# A nanobody against a helical face of a YozE SAM-like domain

A lone tryptophan marked the site, on a helical stretch where aromatic and aliphatic side chains were interspersed with acidic ones. The target was a YozE SAM-like domain-containing protein from Hyphomicrobiales, possibly a single domain of it, and the binder was a 126-residue nanobody. Every structure and outcome here was predicted by a model, and none was tested experimentally.

Target sequence: MASSDSDPNSQSVIEEVARAAFDRCHPGDSFDDMKQRASFSKEDRYLLADWLAFAEAELQSRGADAR

Starting nanobody: EVQLLESGGGLVQAGDSLRLSCAASGRTSSIRTMGWFRQAPGKEREFVAAIFLRIGVAYYADSVKGRFTISRDNAKNTVYLQMNSLKPEDTAIYYCAAATGFGSSSAPRPEDYDYWGQGTQVTVSS

Modelled complex:
């Protein structure tokens, strides 16, 4: 099966961008731990949503806005 | 119900730095993202930089990465755009923009932002 890993807005690519950014900013925590907490914490659910939205926006803002 | 007030524009020479400010007032707790767009004469408004206010992370257009930095001062409901190594092609009117809660987009397109400032002119001479 041909991979479409080049799709910058696929959910798996979005999560990888969010994970890299979160983990870089939070050396005492991890994206995966925050994501687990979001199942029972409203604050972490809002954080998760914002990190995913940031990752999607970051992908859209990269120089791949070409033609 | 959100008002945005820009300041800090001006005339500078190529290679100079300039810092823009945008102060938000009104129902600022609803703001999810604040950012900057710019419009040169005869061109469409283009994305420059934005920051997610809750998590404090930023994203940039490729044309300004490494030269511009957006930051937030939570106590003042203000975002800043530090513009270093300015070039004549950075000449434009710079607009502050804000996007609110659910239903607003974090994408770099102007139609995804709900509130806009009046703009501040930045002119970079060679």
């Amino acid at each position: 099966m041909a991979s479409s890993d080049s799709d910058p807005n696929s959910q798996s690519v979005i999560e990888e961008v969010a994970r890299a950014a979160f983990d870089r900013c939070h050396p005492g925590d991890s994206f995966d731990d925050m994501k687990q907490r979001a199942s029972f914490s409203k604050e972490d659910r809002y954080l998760l949503a914002d990190w995913l939205a940031f990752a999607e926006a970051e992908l859209q803002s990269r120089g791949a806005d070409a033609r | 119900e959100v008002q945005l007030l820009e300041s800090g524009g001006g005339l500078v020479q190529a290679g100079d730095s300039l810092r823009l400010s945008c102060a938000a007032s009104g129902r600022t707790s609803s703001i999810r993202t604040m950012g900057w767009f710019r419009q040169a004469p005869g061109k469409e408004r283009e994305f420059v930089a934005a920051i997610f206010l809750r998590i404090g992370v930023a994203y940039y257009a490729d044309s300004v990465k490494g030269r511009f930095t957006i930051s937030r001062d939570n106590a003042k409901n203000t975002v800043y755009l530090q513009m270093n190594s300015l070039k004549p092609e950075d000449t434009a009117i710079y607009y502050c923009a804000a996007a609110t809660g659910f239903g607003s987009s974090s994408a770099p397109r102007p139609e995804d932002y709900d509130y806009w400032g009046q703009g501040t002119q930045v002119t970079v001479s060679s």

Numbering ran sequentially along each chain, without an antibody scheme. Replacements were always in the nanobody, and each design was built from and compared with the incumbent, the best design up to that point.

In the starting model, Arg32 of CDR1 and Arg54 of CDR2 formed salt bridges with the target's Asp50. Other CDR2 side chains lay around the target's Trp51 and Phe54, while CDR3 and the framework reached the far end of the helix.

## CDR2 over the target's aromatic patch

The first design combined V57K and F102Y. Val57 in CDR2 had rested against the target's Trp51 and Phe54, and Phe102 in CDR3 had grazed the target's Tyr46. Per the model, the pair probably impaired recognition severely. No reliable pose emerged. Burying a charged lysine against aromatic rings may have been costly, although the tyrosine's share was unknown.

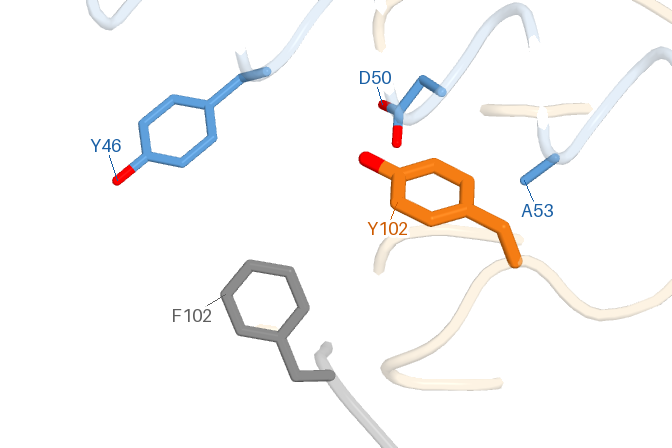
F102Y, laid onto the earlier pose near the target's Tyr46, Asp50 and Ala53, with the old side chain gray, the new one orange and target residues blue. These views use one predicted model apiece and draw its polar contacts as dashes; the description keeps to bonds found in a majority of the models.

Next came F52Y and V57I, both in CDR2. Phe52 had lain against the target's Ala53 and Phe54, next to Val57 on the aromatic patch. When these were introduced into the incumbent, predicted binding declined sharply. The model could not place the nanobody with confidence. The additions were only a hydroxyl and a carbon, suggesting little spare room at one or both positions.

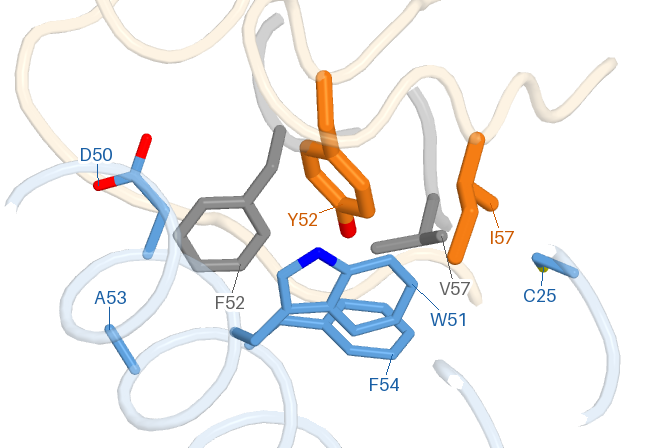
V57I and F52Y beside the target's Asp50, Trp51, Ala53 and Phe54.

V57A was then paired with Y59N. Val57 had covered the target's Trp51 and Phe54, and Tyr59 of CDR2 had leaned on the target's Phe54, Ala57 and Glu58. The modelled interaction benefited, and this design became the incumbent. Alanine still reached both rings. Asn59 stayed against the target's Phe54 and Ala57 and added hydrogen bonds to the Phe54 backbone and to Glu58. Elsewhere, the nanobody's Pro108 gained contact with the target's Ala57, while framework Tyr60 lost its backbone hydrogen bond to the target's Ser61. Smaller side chains may have let the helix sit closer, though neither replacement could be credited alone.

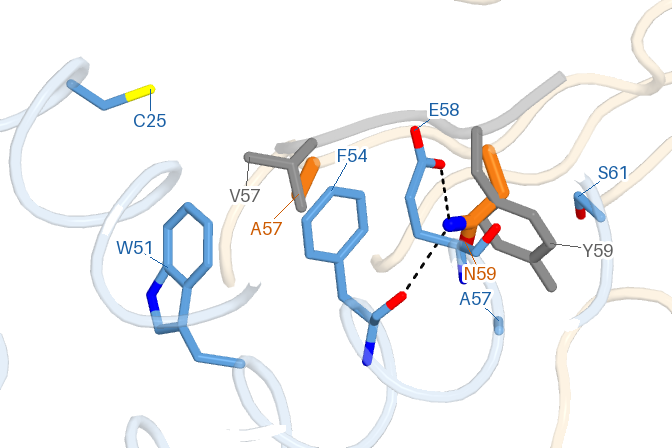
Y59N and V57A with the target's Trp51, Phe54, Ala57 and Glu58.

F52L and A57L put leucines on either side of the target's Phe54. Phe52 had also touched the target's Ala53, and the nanobody's Ala57 the target's Trp51. According to the model, recognition was probably much impaired. No credible pose remained. Crowding at position 57 would fit the lysine and isoleucine results, but losing the flat ring at 52 could also have mattered.

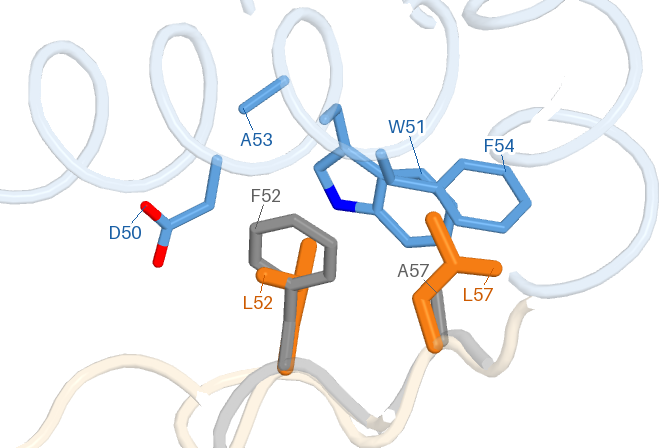
A57L and F52L, laid onto the earlier pose by the target's Trp51, Ala53 and Phe54.

## Position 52 and the CDR3 edge

F52N and F102T removed the rings that had met the target's Ala53 and Phe54, and its Tyr46, respectively. With both in the incumbent, computed binding declined. Asn52 hydrogen-bonded to the target's Asp50, but Thr102 made no lasting contact. Arg32 also lost its hydrogen bond to the target's Ala49 backbone, and Arg54 came away from the target's Tyr46 and Leu47. The new polar bond apparently did not repay the lost packing.

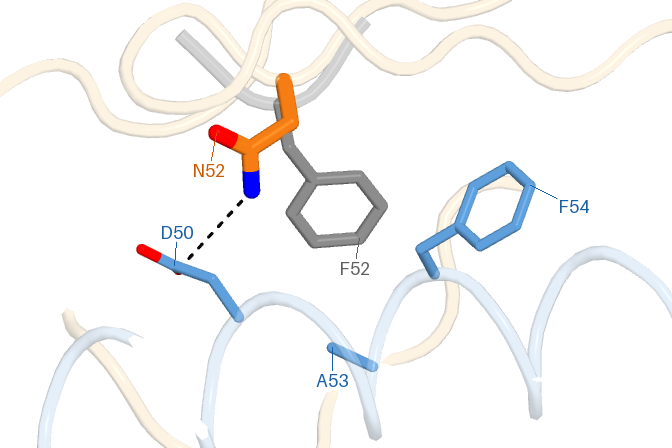
F52N near the target's Asp50, Ala53 and Phe54.

Another design joined F52P to A107N. Phe52 had sat on the target's Ala53 and Phe54, whereas Ala107 of CDR3 had only brushed the target's Ala57. The predicted interaction suffered greatly. The model settled on no dependable arrangement. Proline removed both the ring and a backbone NH, so it may have distorted CDR2 as well as leaving a gap.

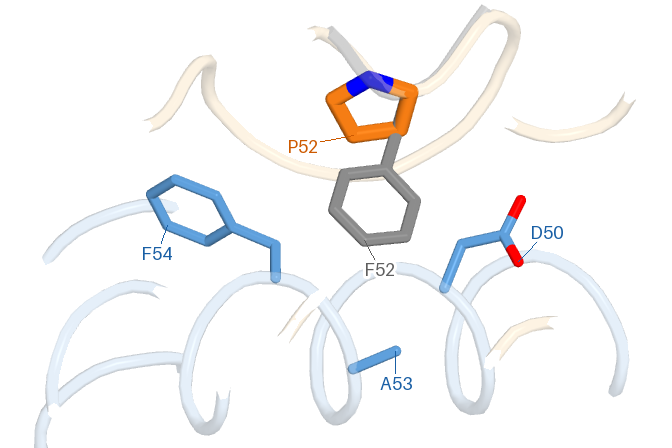
F52P, laid onto the earlier pose beside the target's Asp50, Ala53 and Phe54.

F52D came with R109H, exchanging the same ring over the target's Ala53 and Phe54 and a CDR3 arginine that had just reached the target's Gln60. Per the model, recognition probably weakened drastically. The nanobody took a different pose, in which neither new residue held a steady contact. In the former pose, aspartate would have faced nonpolar surface near the target's Asp50, a likely mismatch in both polarity and charge.

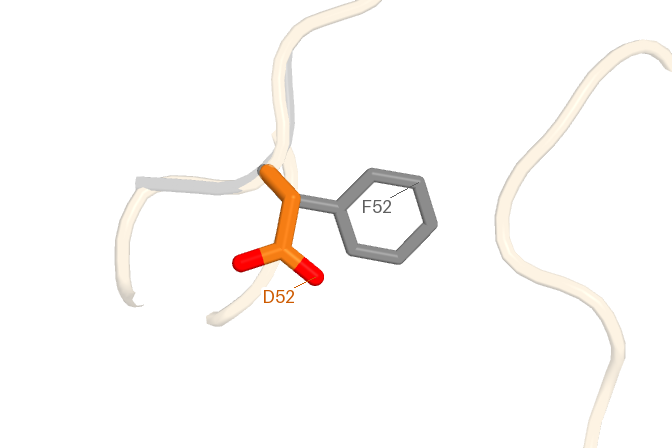
F52D, with the old nanobody laid onto the new pose and no target residue close enough to be drawn.

S106T and P108L both lay in CDR3. Ser106 had hydrogen-bonded to the target's Gln60, and Pro108 had pressed against the target's Ala57 and Gln60. When they entered the incumbent, predicted binding improved, and both were carried forward. Thr106 traded the hydrogen bond for packing against the target's Glu56 and Ala57, while Leu108 kept the proline's partners. Together they probably covered the target's small Ala57 and the adjacent side-chain stems more fully.

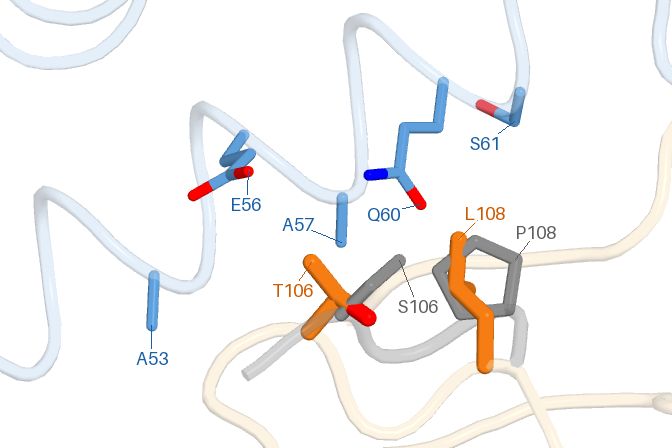
S106T and P108L against the target's Glu56, Ala57 and Gln60.

## Side chains along the helix face

R32T was combined with I55W. Arg32 had bonded to the target's Asp50 and Ala49 backbone, and Ile55 of CDR2 had nestled among the target's Leu47, Asp50 and Trp51. The computed interaction suffered heavily. No trustworthy pose was found. Threonine lacked arginine's charge and reach, and tryptophan may have been too bulky; either could have explained the result.

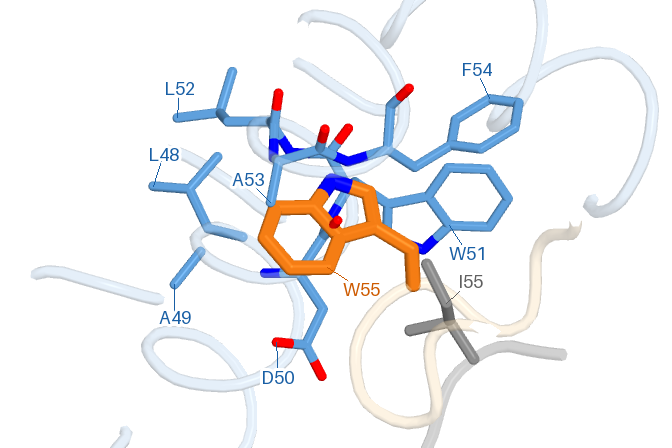
I55W, laid onto the earlier pose near the target's Asp50, Trp51 and Phe54.

I55G and N59V altered two points of CDR2. Ile55 had touched the target's Leu47, Asp50 and Trp51, and Asn59 had hydrogen-bonded to the target's Phe54 backbone and Glu58. The model indicated that recognition was probably badly impaired. It offered no convincing complex. Glycine left no side chain to pack, and valine could not reproduce the amide's hydrogen bonds.

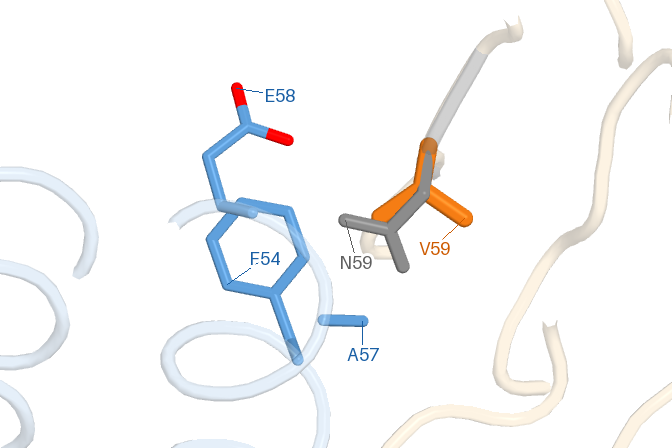
N59V, laid onto the earlier pose by the target's Phe54, Ala57 and Glu58.

F52R was tried with A58V. In this incumbent, Phe52 contacted the target's Asp50, Ala53 and Phe54, while Ala58 of CDR2 skimmed the target's Phe54 and Glu58. On their introduction, predicted binding declined. Arg52 still lay on the target's Ala53 and Phe54 but formed no salt bridge with Asp50, and Val58 stayed marginal. Arg32 lost its bond to the target's Ala49 backbone. Arginine's long stem seemed only a partial substitute for the ring.

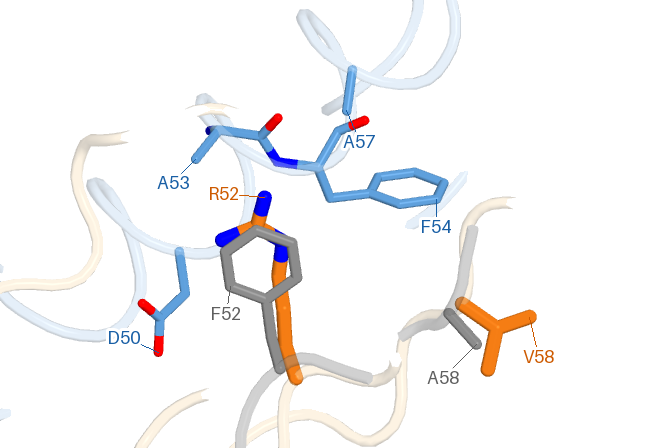
F52R and A58V near the target's Asp50, Ala53, Phe54 and Ala57.

I55F and S105V followed. Ile55 had fitted against the target's Leu47, Asp50 and Trp51, and Ser105 of CDR3 had scarcely met the target's Ala53. The modelled interaction suffered severely. The nanobody's placement became uncertain. As with tryptophan, a ring may not have fitted at position 55, though the valine's effect was not separated.

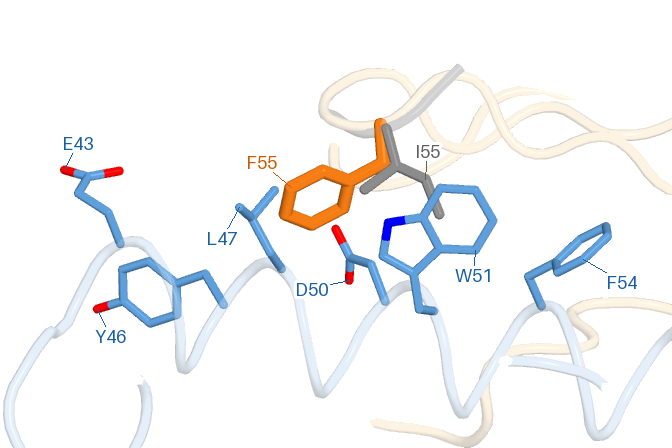
I55F, laid onto the earlier pose among the target's Leu47, Asp50 and Trp51.

N59L and L108N swapped an amide and a leucine. Asn59 had bonded to the target's Phe54 backbone and Glu58, and Leu108 had covered the target's Ala57 and Gln60. Per the model, the swap probably impaired recognition greatly. Leu59 rested on the target's Phe54, Ala57 and Glu58 without hydrogen bonds, and Asn108 had no stable contact. Despite the similar shapes, each position seemed to need its former chemistry.

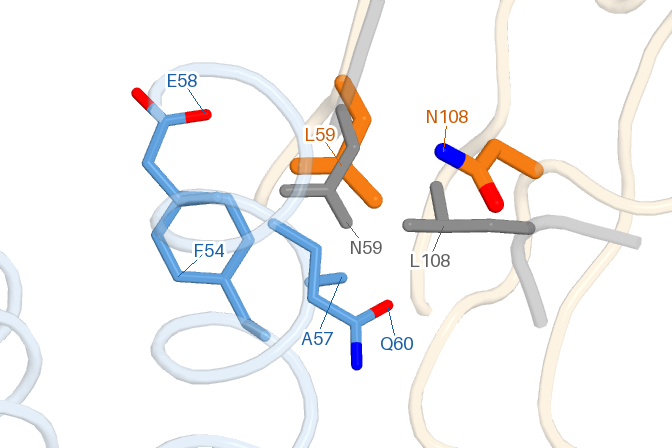
N59L and L108N with the target's Phe54, Ala57, Glu58 and Gln60.

## Position 54 and the target's Asp50

R54K was paired with N59L. Arg54 had stretched along the target's Tyr46 and Leu47 and formed a salt bridge with Asp50, while Asn59 had bonded to the target's Phe54 backbone and Glu58. With these in the incumbent, predicted binding fell steeply. Lys54 touched only the target's Leu47, and Leu59 again packed without hydrogen bonds. Positive charge alone did not preserve the bridge, perhaps because it required arginine's reach and forked end.

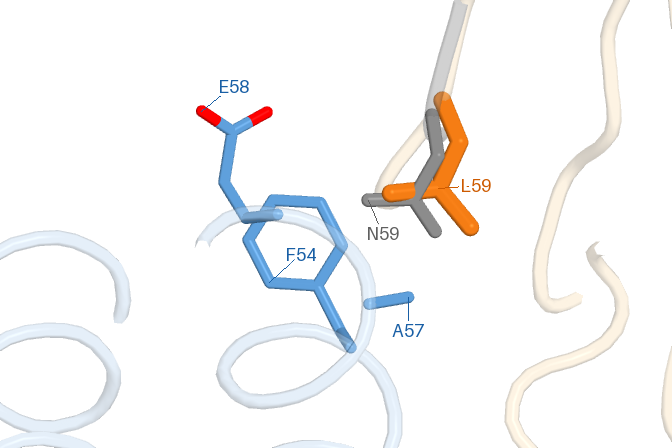
N59L beside the target's Phe54, Ala57 and Glu58.

R32P and R54P replaced both arginines that had paired with the target's Asp50. The computed interaction suffered profoundly. No pose could be assigned with confidence. The likely causes were an acid left without its partners and prolines constraining CDR1 and CDR2.

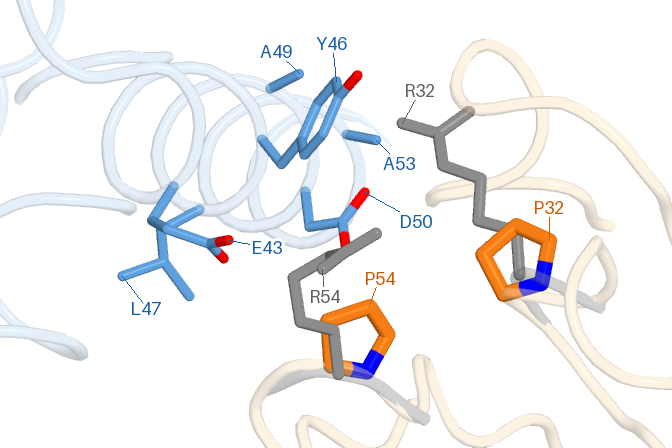
R54P and R32P, laid onto the earlier pose around the target's Tyr46, Leu47, Ala49 and Asp50.

F52H accompanied R54I. Phe52 had contacted the target's Asp50, Ala53 and Phe54, and Arg54 the target's Tyr46, Leu47 and Asp50. By the model's account, recognition was probably far poorer. No well-defined complex resulted. Histidine offered a smaller, more polar ring and isoleucine could not form a salt bridge, so both may have contributed.

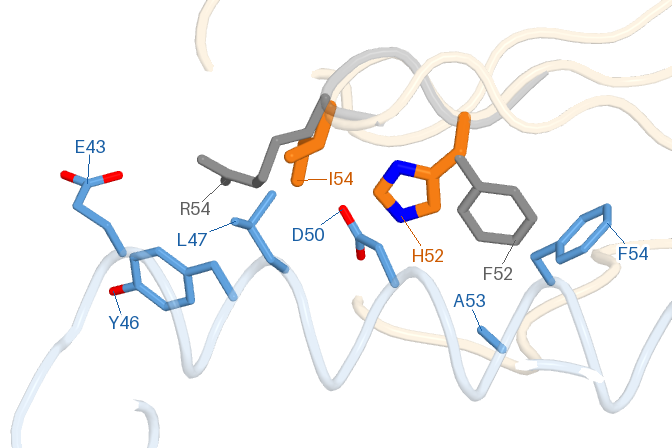
R54I and F52H, laid onto the earlier pose near the target's Leu47, Asp50, Ala53 and Phe54.

R54Q and I55V shortened neighboring side chains. Both had touched the target's Leu47 and Asp50, with Arg54 also reaching the target's Tyr46 and Ile55 its Trp51. When they were introduced, expected binding dropped sharply. Gln54 only grazed the target's Leu47 and Asp50, while Val55 kept Asp50 and Trp51 but lost Leu47. Arg32 again lost its bond to the target's Ala49 backbone. Reduced charge and reach probably loosened this end of the interface.

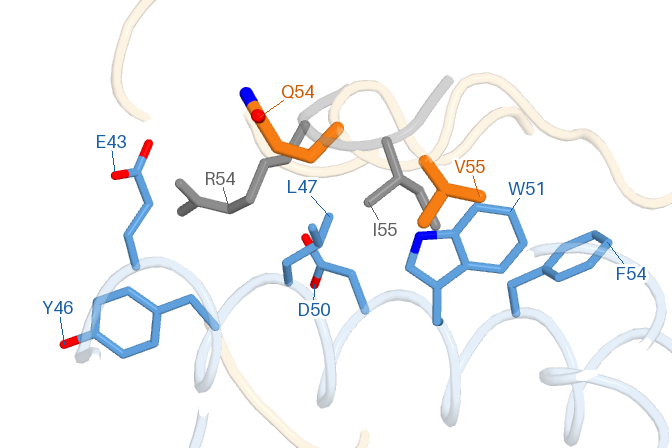
I55V and R54Q with the target's Tyr46, Leu47, Asp50 and Trp51.

R54G was combined with N59Y, which restored the starting tyrosine. Arg54 had bridged to the target's Asp50, and Asn59 had bonded to the target's Phe54 backbone and Glu58. The predicted interaction suffered greatly. The model gave no reliable pose. Since Tyr59 had been compatible with the starting complex, the missing arginine was the likelier cause, although the background had since changed.

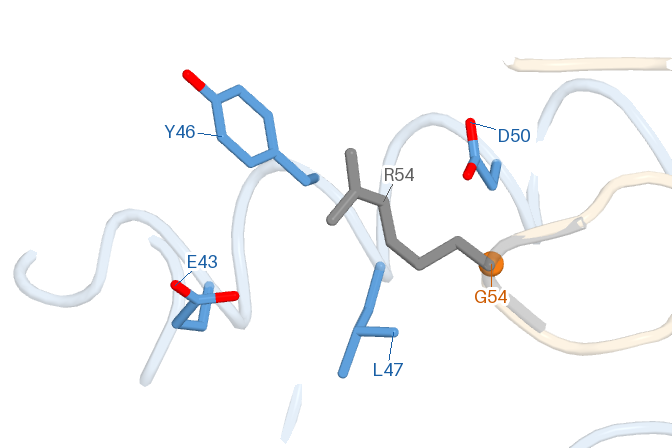
R54G, laid onto the earlier pose near the target's Tyr46, Leu47 and Asp50.

## The whole interface

The best design carried V57A, Y59N, S106T and P108L. It was predicted to bind far better than the starting nanobody, with moderate confidence in the modelled interface.

Final nanobody: EVQLLESGGGLVQAGDSLRLSCAASGRTSSIRTMGWFRQAPGKEREFVAAIFLRIGAANYADSVKGRFTISRDNAKNTVYLQMNSLKPEDTAIYYCAAATGFGSSTALRPEDYDYWGQGTQVTVSS

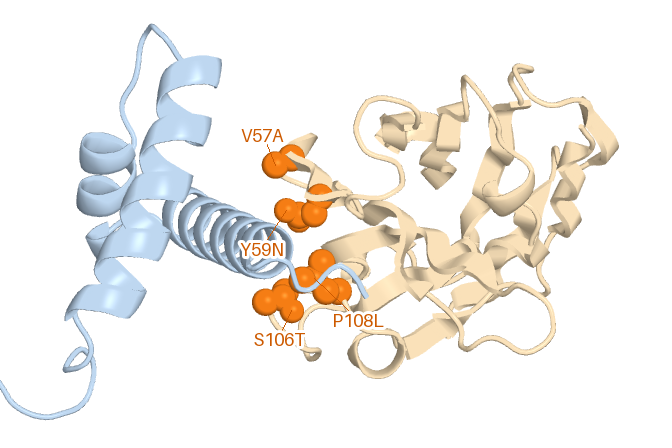
The whole final complex, with the target pale blue, the nanobody pale orange and side chains that differ from the start as orange spheres.

Because replacements always came in pairs, single-position preferences remained inferences. The predictions favored arginines at nanobody positions 32 and 54 to engage the target's Asp50. Around the target's Trp51 and Phe54, they favored a close nonpolar fit: phenylalanine at 52, isoleucine at 55 and a small alanine at 57. Farther along the helix, they favored asparagine at 59 to bond with the target's Phe54 backbone and Glu58, and threonine at 106 with leucine at 108 to cover the target's Ala57.

They disfavored designs that gave up either arginine, even for lysine at 54, or that altered the ring at 52. Also best avoided, on these predictions, were larger or smaller side chains at 55, bulk at 57, loss of the amide at 59 and a polar residue in place of the leucine at 108.